# Minibinder mutations against a DUF5615 domain-containing protein

The target is a DUF5615 domain-containing protein, possibly represented here by a single domain.

Target sequence: MIVLDEQLLGRGIETAIAEWYPGTVCFITELRPGTIIKDEAIPALLGQAQQPLFVTINVTDFWQRAELTPRYCLVCVALTDAQAAQIPELLRRLFRHPEFHTRAARLGKAVRLTPTQALWYRRENLVPQALTDW

Starting 74-residue minibinder: SREEEERLARIQKIRYEFDQRLEELYESGVTDREEYTKVFEKYFAEYKKAAGEPNERQDQIFRTIFDKFLSHLN

Modelled complex:
Amino acid sequence: MIVLDEQLLGRGIETAIAEWYPGTVCFITELRPGTIIKDEAIPALLGQAQQPLFVTINVTDFWQRAELTPRYCLVCVALTDAQAAQIPELLRRLFRHPEFHTRAARLGKAVRLTPTQALWYRRENLVPQALTDW
Amino acid sequence: SREEEERLARIQKIRYEFDQRLEELYESGVTDREEYTKVFEKYFAEYKKAAGEPNERQDQIFRTIFDKFLSHLN
């Protein structure tokens, strides 16, 4: 399950992800329809979903600030709004990496992605590390 | 009604587990369509039992999930 931040609406990102990902792709607003979802509520909302990977371009509010749990994976994409179309290929590249290729392997991890660097940490060790072979 | 809401919630749980089991096959590199068909038949039967009555919309949702995974096999 891949859950996209609301800022990613209307860009064809979900359609492009579906070209290589057969699982469910949805937006965060679909998990609690008709409500305003504050950033603080997102980890709890994701914990009630199907072990999702959550994708945001809002690095400032999420990277090393969001509560990380074993119930989801956090992906912060450090791209400009104009570069958001690169997100589906960056996610595909992440999913092909041995440390992130399965749902179980992704849980409890946070990742910060650019085309040239991937940093990650987990609940058990909050010090970011460079992902090898990126 | 309360009873209908509880029934739909049970169907949703079955549907989520179905999706998850297909994803596990896919991530393991399984390409044999028969393995996916076995998972579909199991969860579709469990869904039918929980539904109690025909439900065209839920039938189509289960088939769409199944067909999406098959469409990604070589």

The site centres on the target's Y21–P22–G23–T24 loop, together with Q50 and a patch carrying R103 and R106. The binder meets it with helix 1 (including positions 16 to 27) and helix 3 (including 68 to 72).

All structures and effects described here are computed, not measured. Each mutant is made from, and compared with, the baseline: the best design so far.

## K68R

Binder K68 rests against target P22 and hydrogen-bonds to the G23 backbone. Once K68R is introduced, the binder is predicted to bind more tightly. Arginine stays against P22 and bonds to its backbone instead, while binder Q20 gains a hydrogen bond to target Q51. The guanidinium group may offer the loop better bonding geometry. K68R joins the baseline.

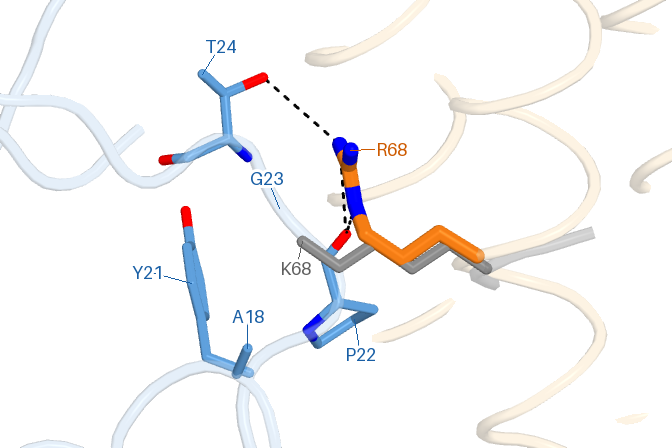
K68R, with the old side chain gray, the new one orange, and target A18 and Y21 to T24 blue. Only one of the repeated predictions is pictured each time, with dashes for its possible hydrogen bonds; some don't hold up in repeat predictions, and the text doesn't count them.

## E23D

Binder E23 lies against target Y21, hydrogen-bonds to it and to the M1 backbone, and forms a salt bridge with R106. Computed for E23D: much weaker binding. Aspartate trades all of these for a salt bridge with target R103. It keeps the charge but is probably too short to reach the original partners.

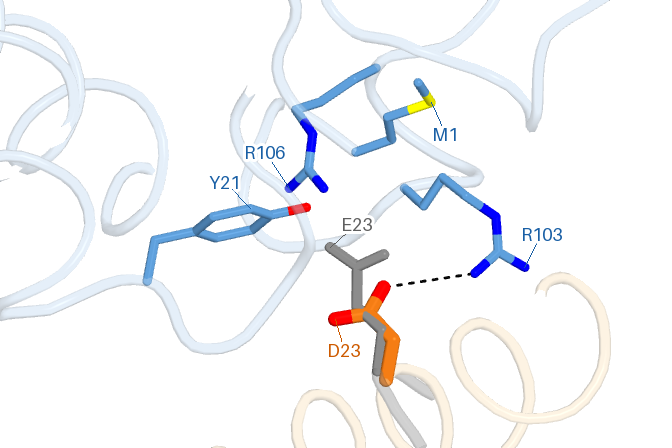
E23D with target M1, Y21, R103 and R106.

## E23Q

E23Q keeps the length but removes the charge of the side chain linking target M1, Y21 and R106. The predicted verdict is strongly detrimental. Glutamine only grazes target M1, Y21, G23 and R103, which suggests that reach without charge cannot hold this network together.

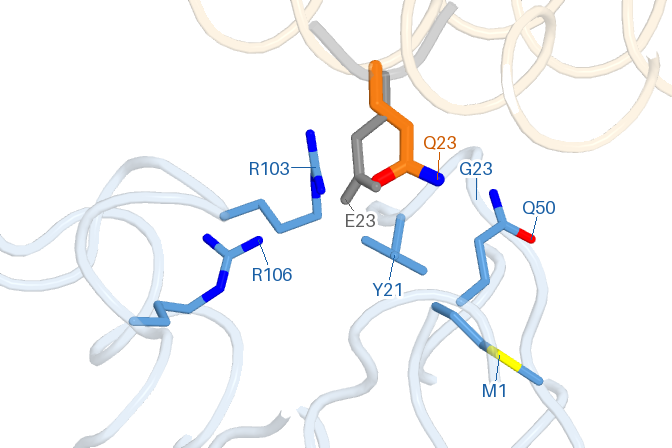
E23Q with target M1, Y21, G23, Q50, R103 and R106.

## Y26V

Binder Y26 sits against target P22. With Y26V in place, the binder is expected to bind more weakly. Valine hardly reaches P22, and binder H72 loses its contacts with target A18 and W20. Aromatic rings stack well on proline, and valine probably cannot cover the same surface.

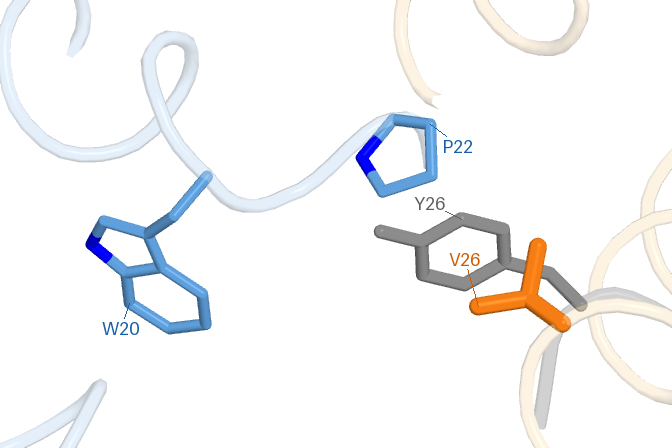
Y26V with target W20 and P22.

## D19T

Binder D19 hydrogen-bonds to both the backbone and side chain of target T24. Computed for D19T: weaker binding. Threonine makes no lasting contact, and the binder shifts. Its E23 moves toward target G23 and T24 and stops packing against Y21, while its Y16 and Q20 lose their contacts with target Q50 and Q51, respectively. Aspartate seems to keep helix 1 in register.

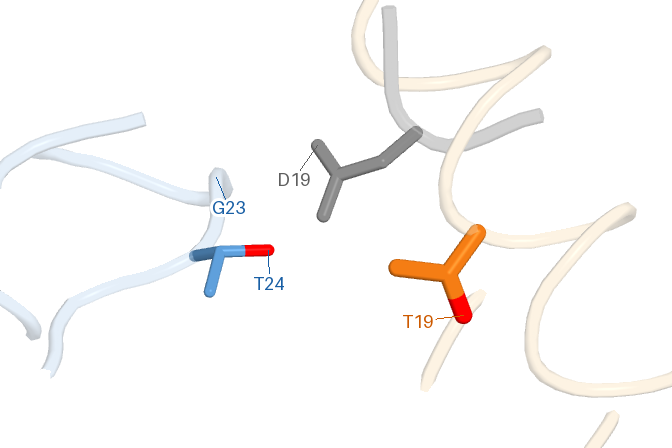
D19T with target G23 and T24.

## R68Y

Binder R68 leans on target P22 and bonds to its backbone. For R68Y, the predicted verdict is strongly detrimental. The mutant cannot be placed reliably on the target, so no contacts explain the result. A rigid ring may fit poorly where a flexible, positive side chain lay.

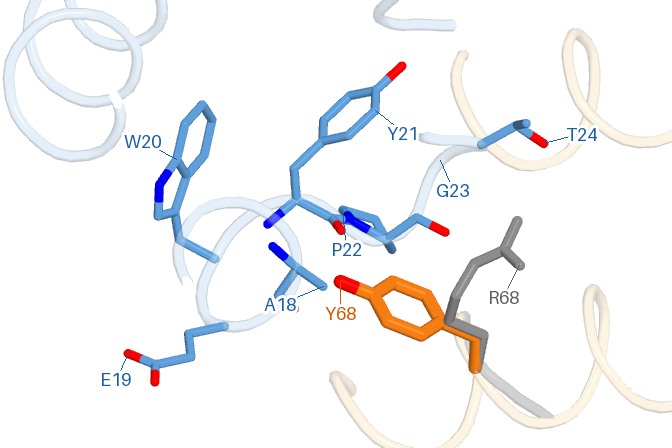
R68Y laid onto the baseline pose, with target A18 to T24.

## E23R

E23R reverses the charge of the residue that engages target M1, Y21 and R106. Once it is introduced, predicted binding becomes far weaker. No dependable bound arrangement emerges. Repulsion from target R103 and R106 is a plausible cause.

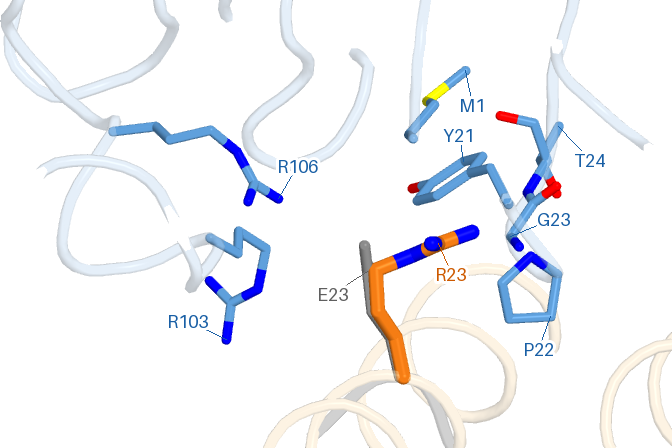
E23R laid onto the baseline pose, with target M1, Y21 to T24, R103 and R106.

## D19V

D19V puts a nonpolar side chain where aspartate bonds to target T24. The computed result is weaker binding. Valine only brushes T24, binder E23 again moves toward target G23 and T24, and the same Y16 and Q20 contacts disappear as with D19T. Both replacements lack the carboxylate, the likely cause, though both are also β-branched, a shape helices disfavor.

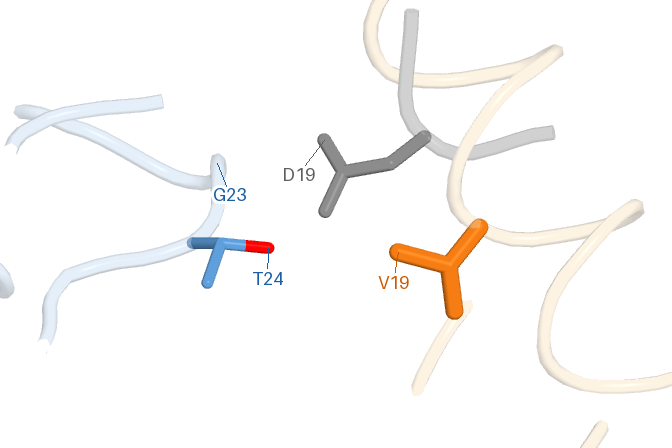
D19V with target G23 and T24.

## H72W

Binder H72 bonds to the backbone of target A18 and nestles against W20, Y21 and P22. The modelled verdict on H72W is strongly detrimental. Tryptophan touches target E19 through P22 but lacks the A18 bond. That loss or the extra bulk may be responsible.

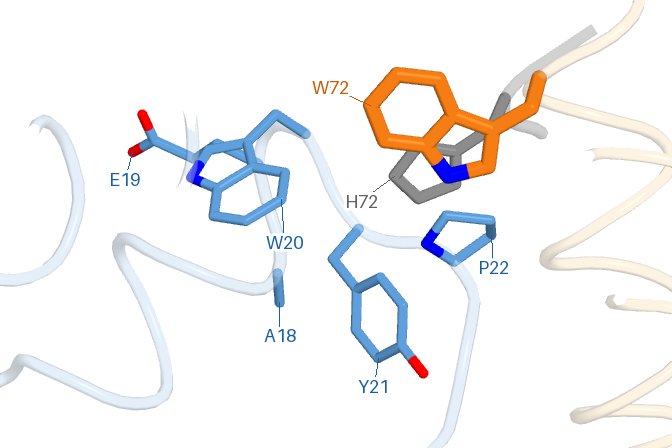
H72W with target A18 to P22.

## E24D

Binder E24 forms a salt bridge with target R103. Once E24D is introduced, the binder is predicted to bind more tightly. Aspartate makes the same bridge, so the contacts do not explain the gain; a shorter side chain may have less freedom to lose on binding. The baseline becomes K68R+E24D.

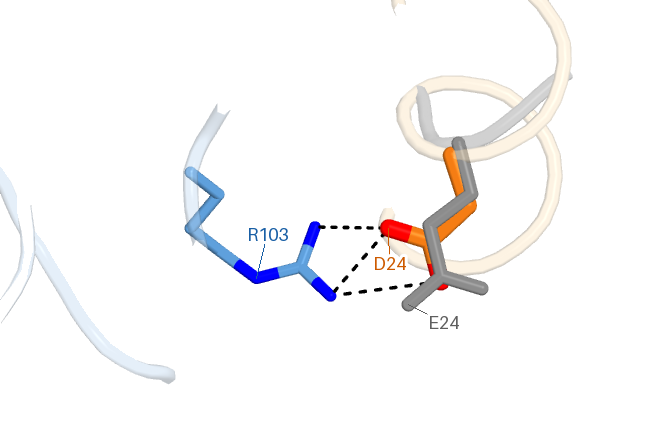
E24D with target R103.

## E27D

Binder E27 has backbone hydrogen bonds with target H101 and R103, lies against T102 and forms a salt bridge with R106. Computed for E27D: weaker binding. Aspartate keeps all but the R106 bridge, probably for lack of reach. A baseline salt bridge between binder E23 and target R103 also goes.

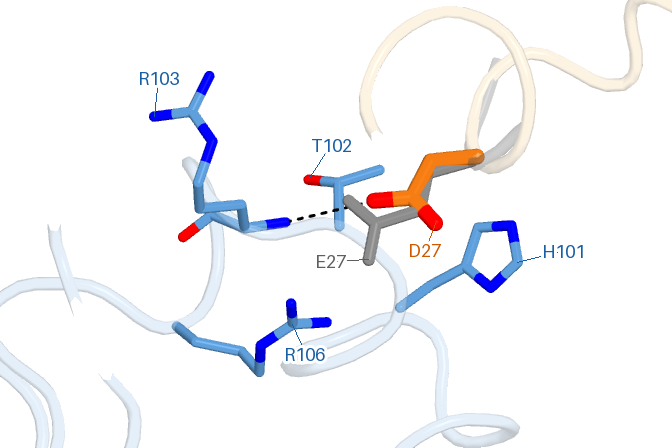
E27D with target H101, T102, R103 and R106.

## E27N

E27N shortens and neutralizes the residue spanning target H101 to R103 and R106. The predicted verdict is strongly detrimental. Only the backbone bond with H101 survives, and binder E23 again loses its R103 bridge. Binder R21 no longer sits near the like-charged R103, but any relief appears insufficient. The steeper fall than with aspartate suggests that charge matters as well as length.

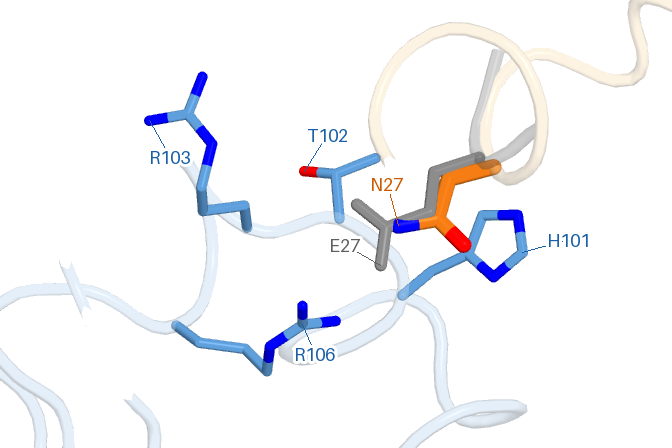
E27N with target H101, T102, R103 and R106.

## F69A

Binder F69 covers target P22 and G23. With F69A, the binder is expected to bind far more weakly. Alanine has no stable contact. Binder R68 slips from packing on P22 to bonding with G23 and T24, and binder Y16 gains target M1 while E27 loses its bond to target H101. The ring probably gives the loop a flat surface that these rearrangements cannot replace.

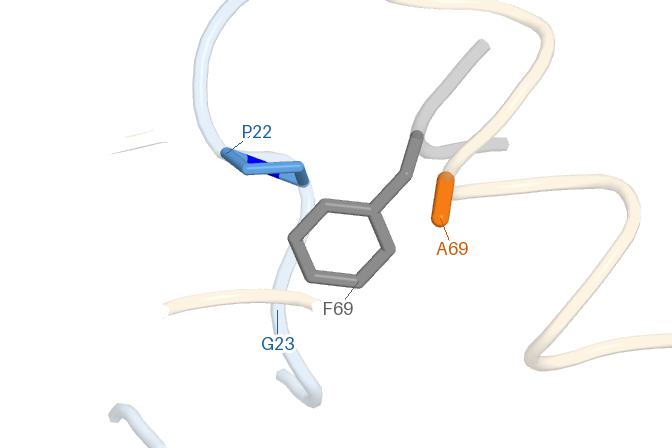
F69A with target P22 and G23.

## R68L

R68L replaces the arginine that touches and hydrogen-bonds to target P22. The computed result is much weaker binding. Leucine scarcely meets P22, probably because its side chain is shorter and cannot donate a hydrogen bond.

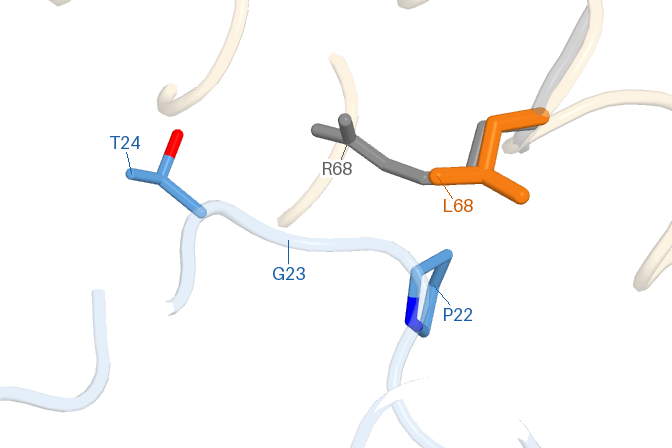
R68L with target P22, G23 and T24.

## E27K

E27K places a positive charge where glutamate pairs with target R106 and contacts H101 to R103. The modelled verdict is strongly detrimental. The binder's placement becomes uncertain. Repulsion by the two arginines is a likely reason, in keeping with the other mutants at this position.

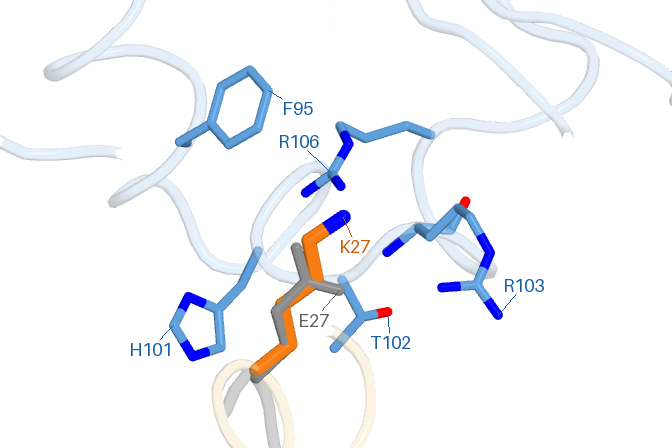
E27K laid onto the baseline pose, with target F95, H101 to R103 and R106.

## H72W on K68R+E24D

In this baseline, binder H72 rests on target W20 and P22 without the A18 bond. Once H72W is introduced, predicted binding again becomes far weaker. Tryptophan contacts target E19 and P22. With no A18 bond to lose here, a poor fit of the larger ring better accounts for both results.

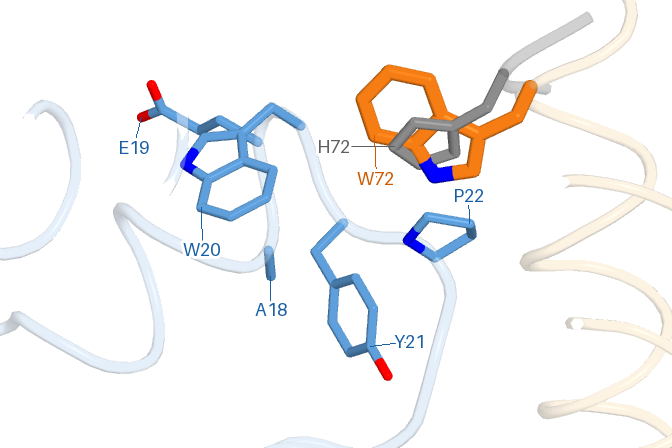
H72W with target A18, E19, W20, Y21 and P22.

## F69Q

F69Q swaps the ring over target P22 and G23 for a flexible polar side chain. Computed for this mutant: much weaker binding. Glutamine keeps P22 but not G23, and binder E27 loses its bond to target H101. As with alanine, the missing broad, nonpolar face is the likely cause.

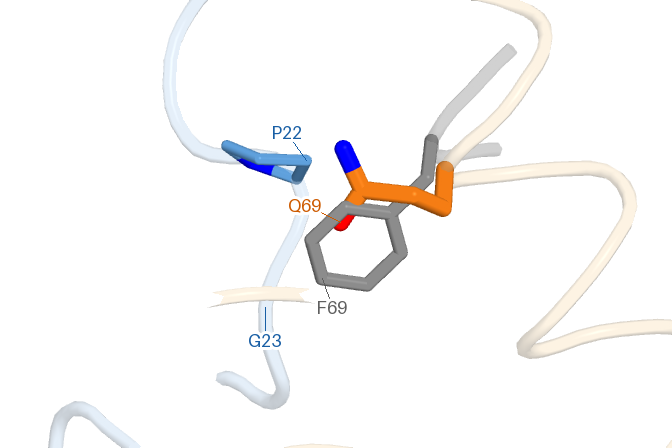
F69Q with target P22 and G23.

## Q20A

Binder Q20 hydrogen-bonds to target Q51 and lies against R103. The predicted verdict on Q20A is beneficial. Alanine still touches R103, though the Q51 bond and binder E23's bridge to R103 are lost. Binder Y16 gains packing with target M1, L31 and A49. The small, helix-favoring residue may let Y16 settle in, outweighing the lost polar contacts. Q20A is kept.

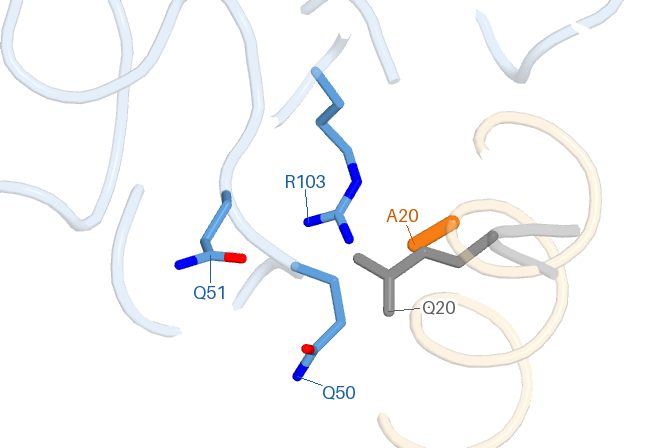
Q20A with target Q50, Q51 and R103.

## K68R+E24D+Q20A

The best design combines these three mutations. It is predicted to bind far better than the starting design, and its interface is modelled with confidence.

Final sequence: SREEEERLARIQKIRYEFDARLEDLYESGVTDREEYTKVFEKYFAEYKKAAGEPNERQDQIFRTIFDRFLSHLN

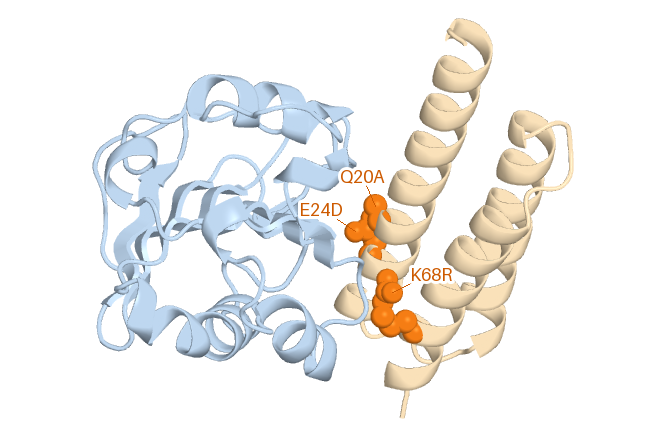
The final complex, with the target pale blue, the binder pale orange, and the K68R+E24D+Q20A side chains as orange spheres.

## What this target wants from a binder

On helix 1, the predictions favor acidic side chains of particular lengths: glutamate at 23 and 27 to reach target R106, aspartate at 24 for R103, and aspartate at 19 for T24. Alanine is preferred to glutamine at 20, apparently helping binder Y16 pack more widely.

Around target P22, they favor aromatic rings at binder 26 and 69, histidine over tryptophan at 72, and a long, positive hydrogen-bond donor at 68, with arginine ahead of lysine.

They argue against shortening, neutralizing or reversing the charge of binder E23 or E27, putting threonine or valine at 19, removing the rings at 26 or 69, and using leucine or tyrosine at 68.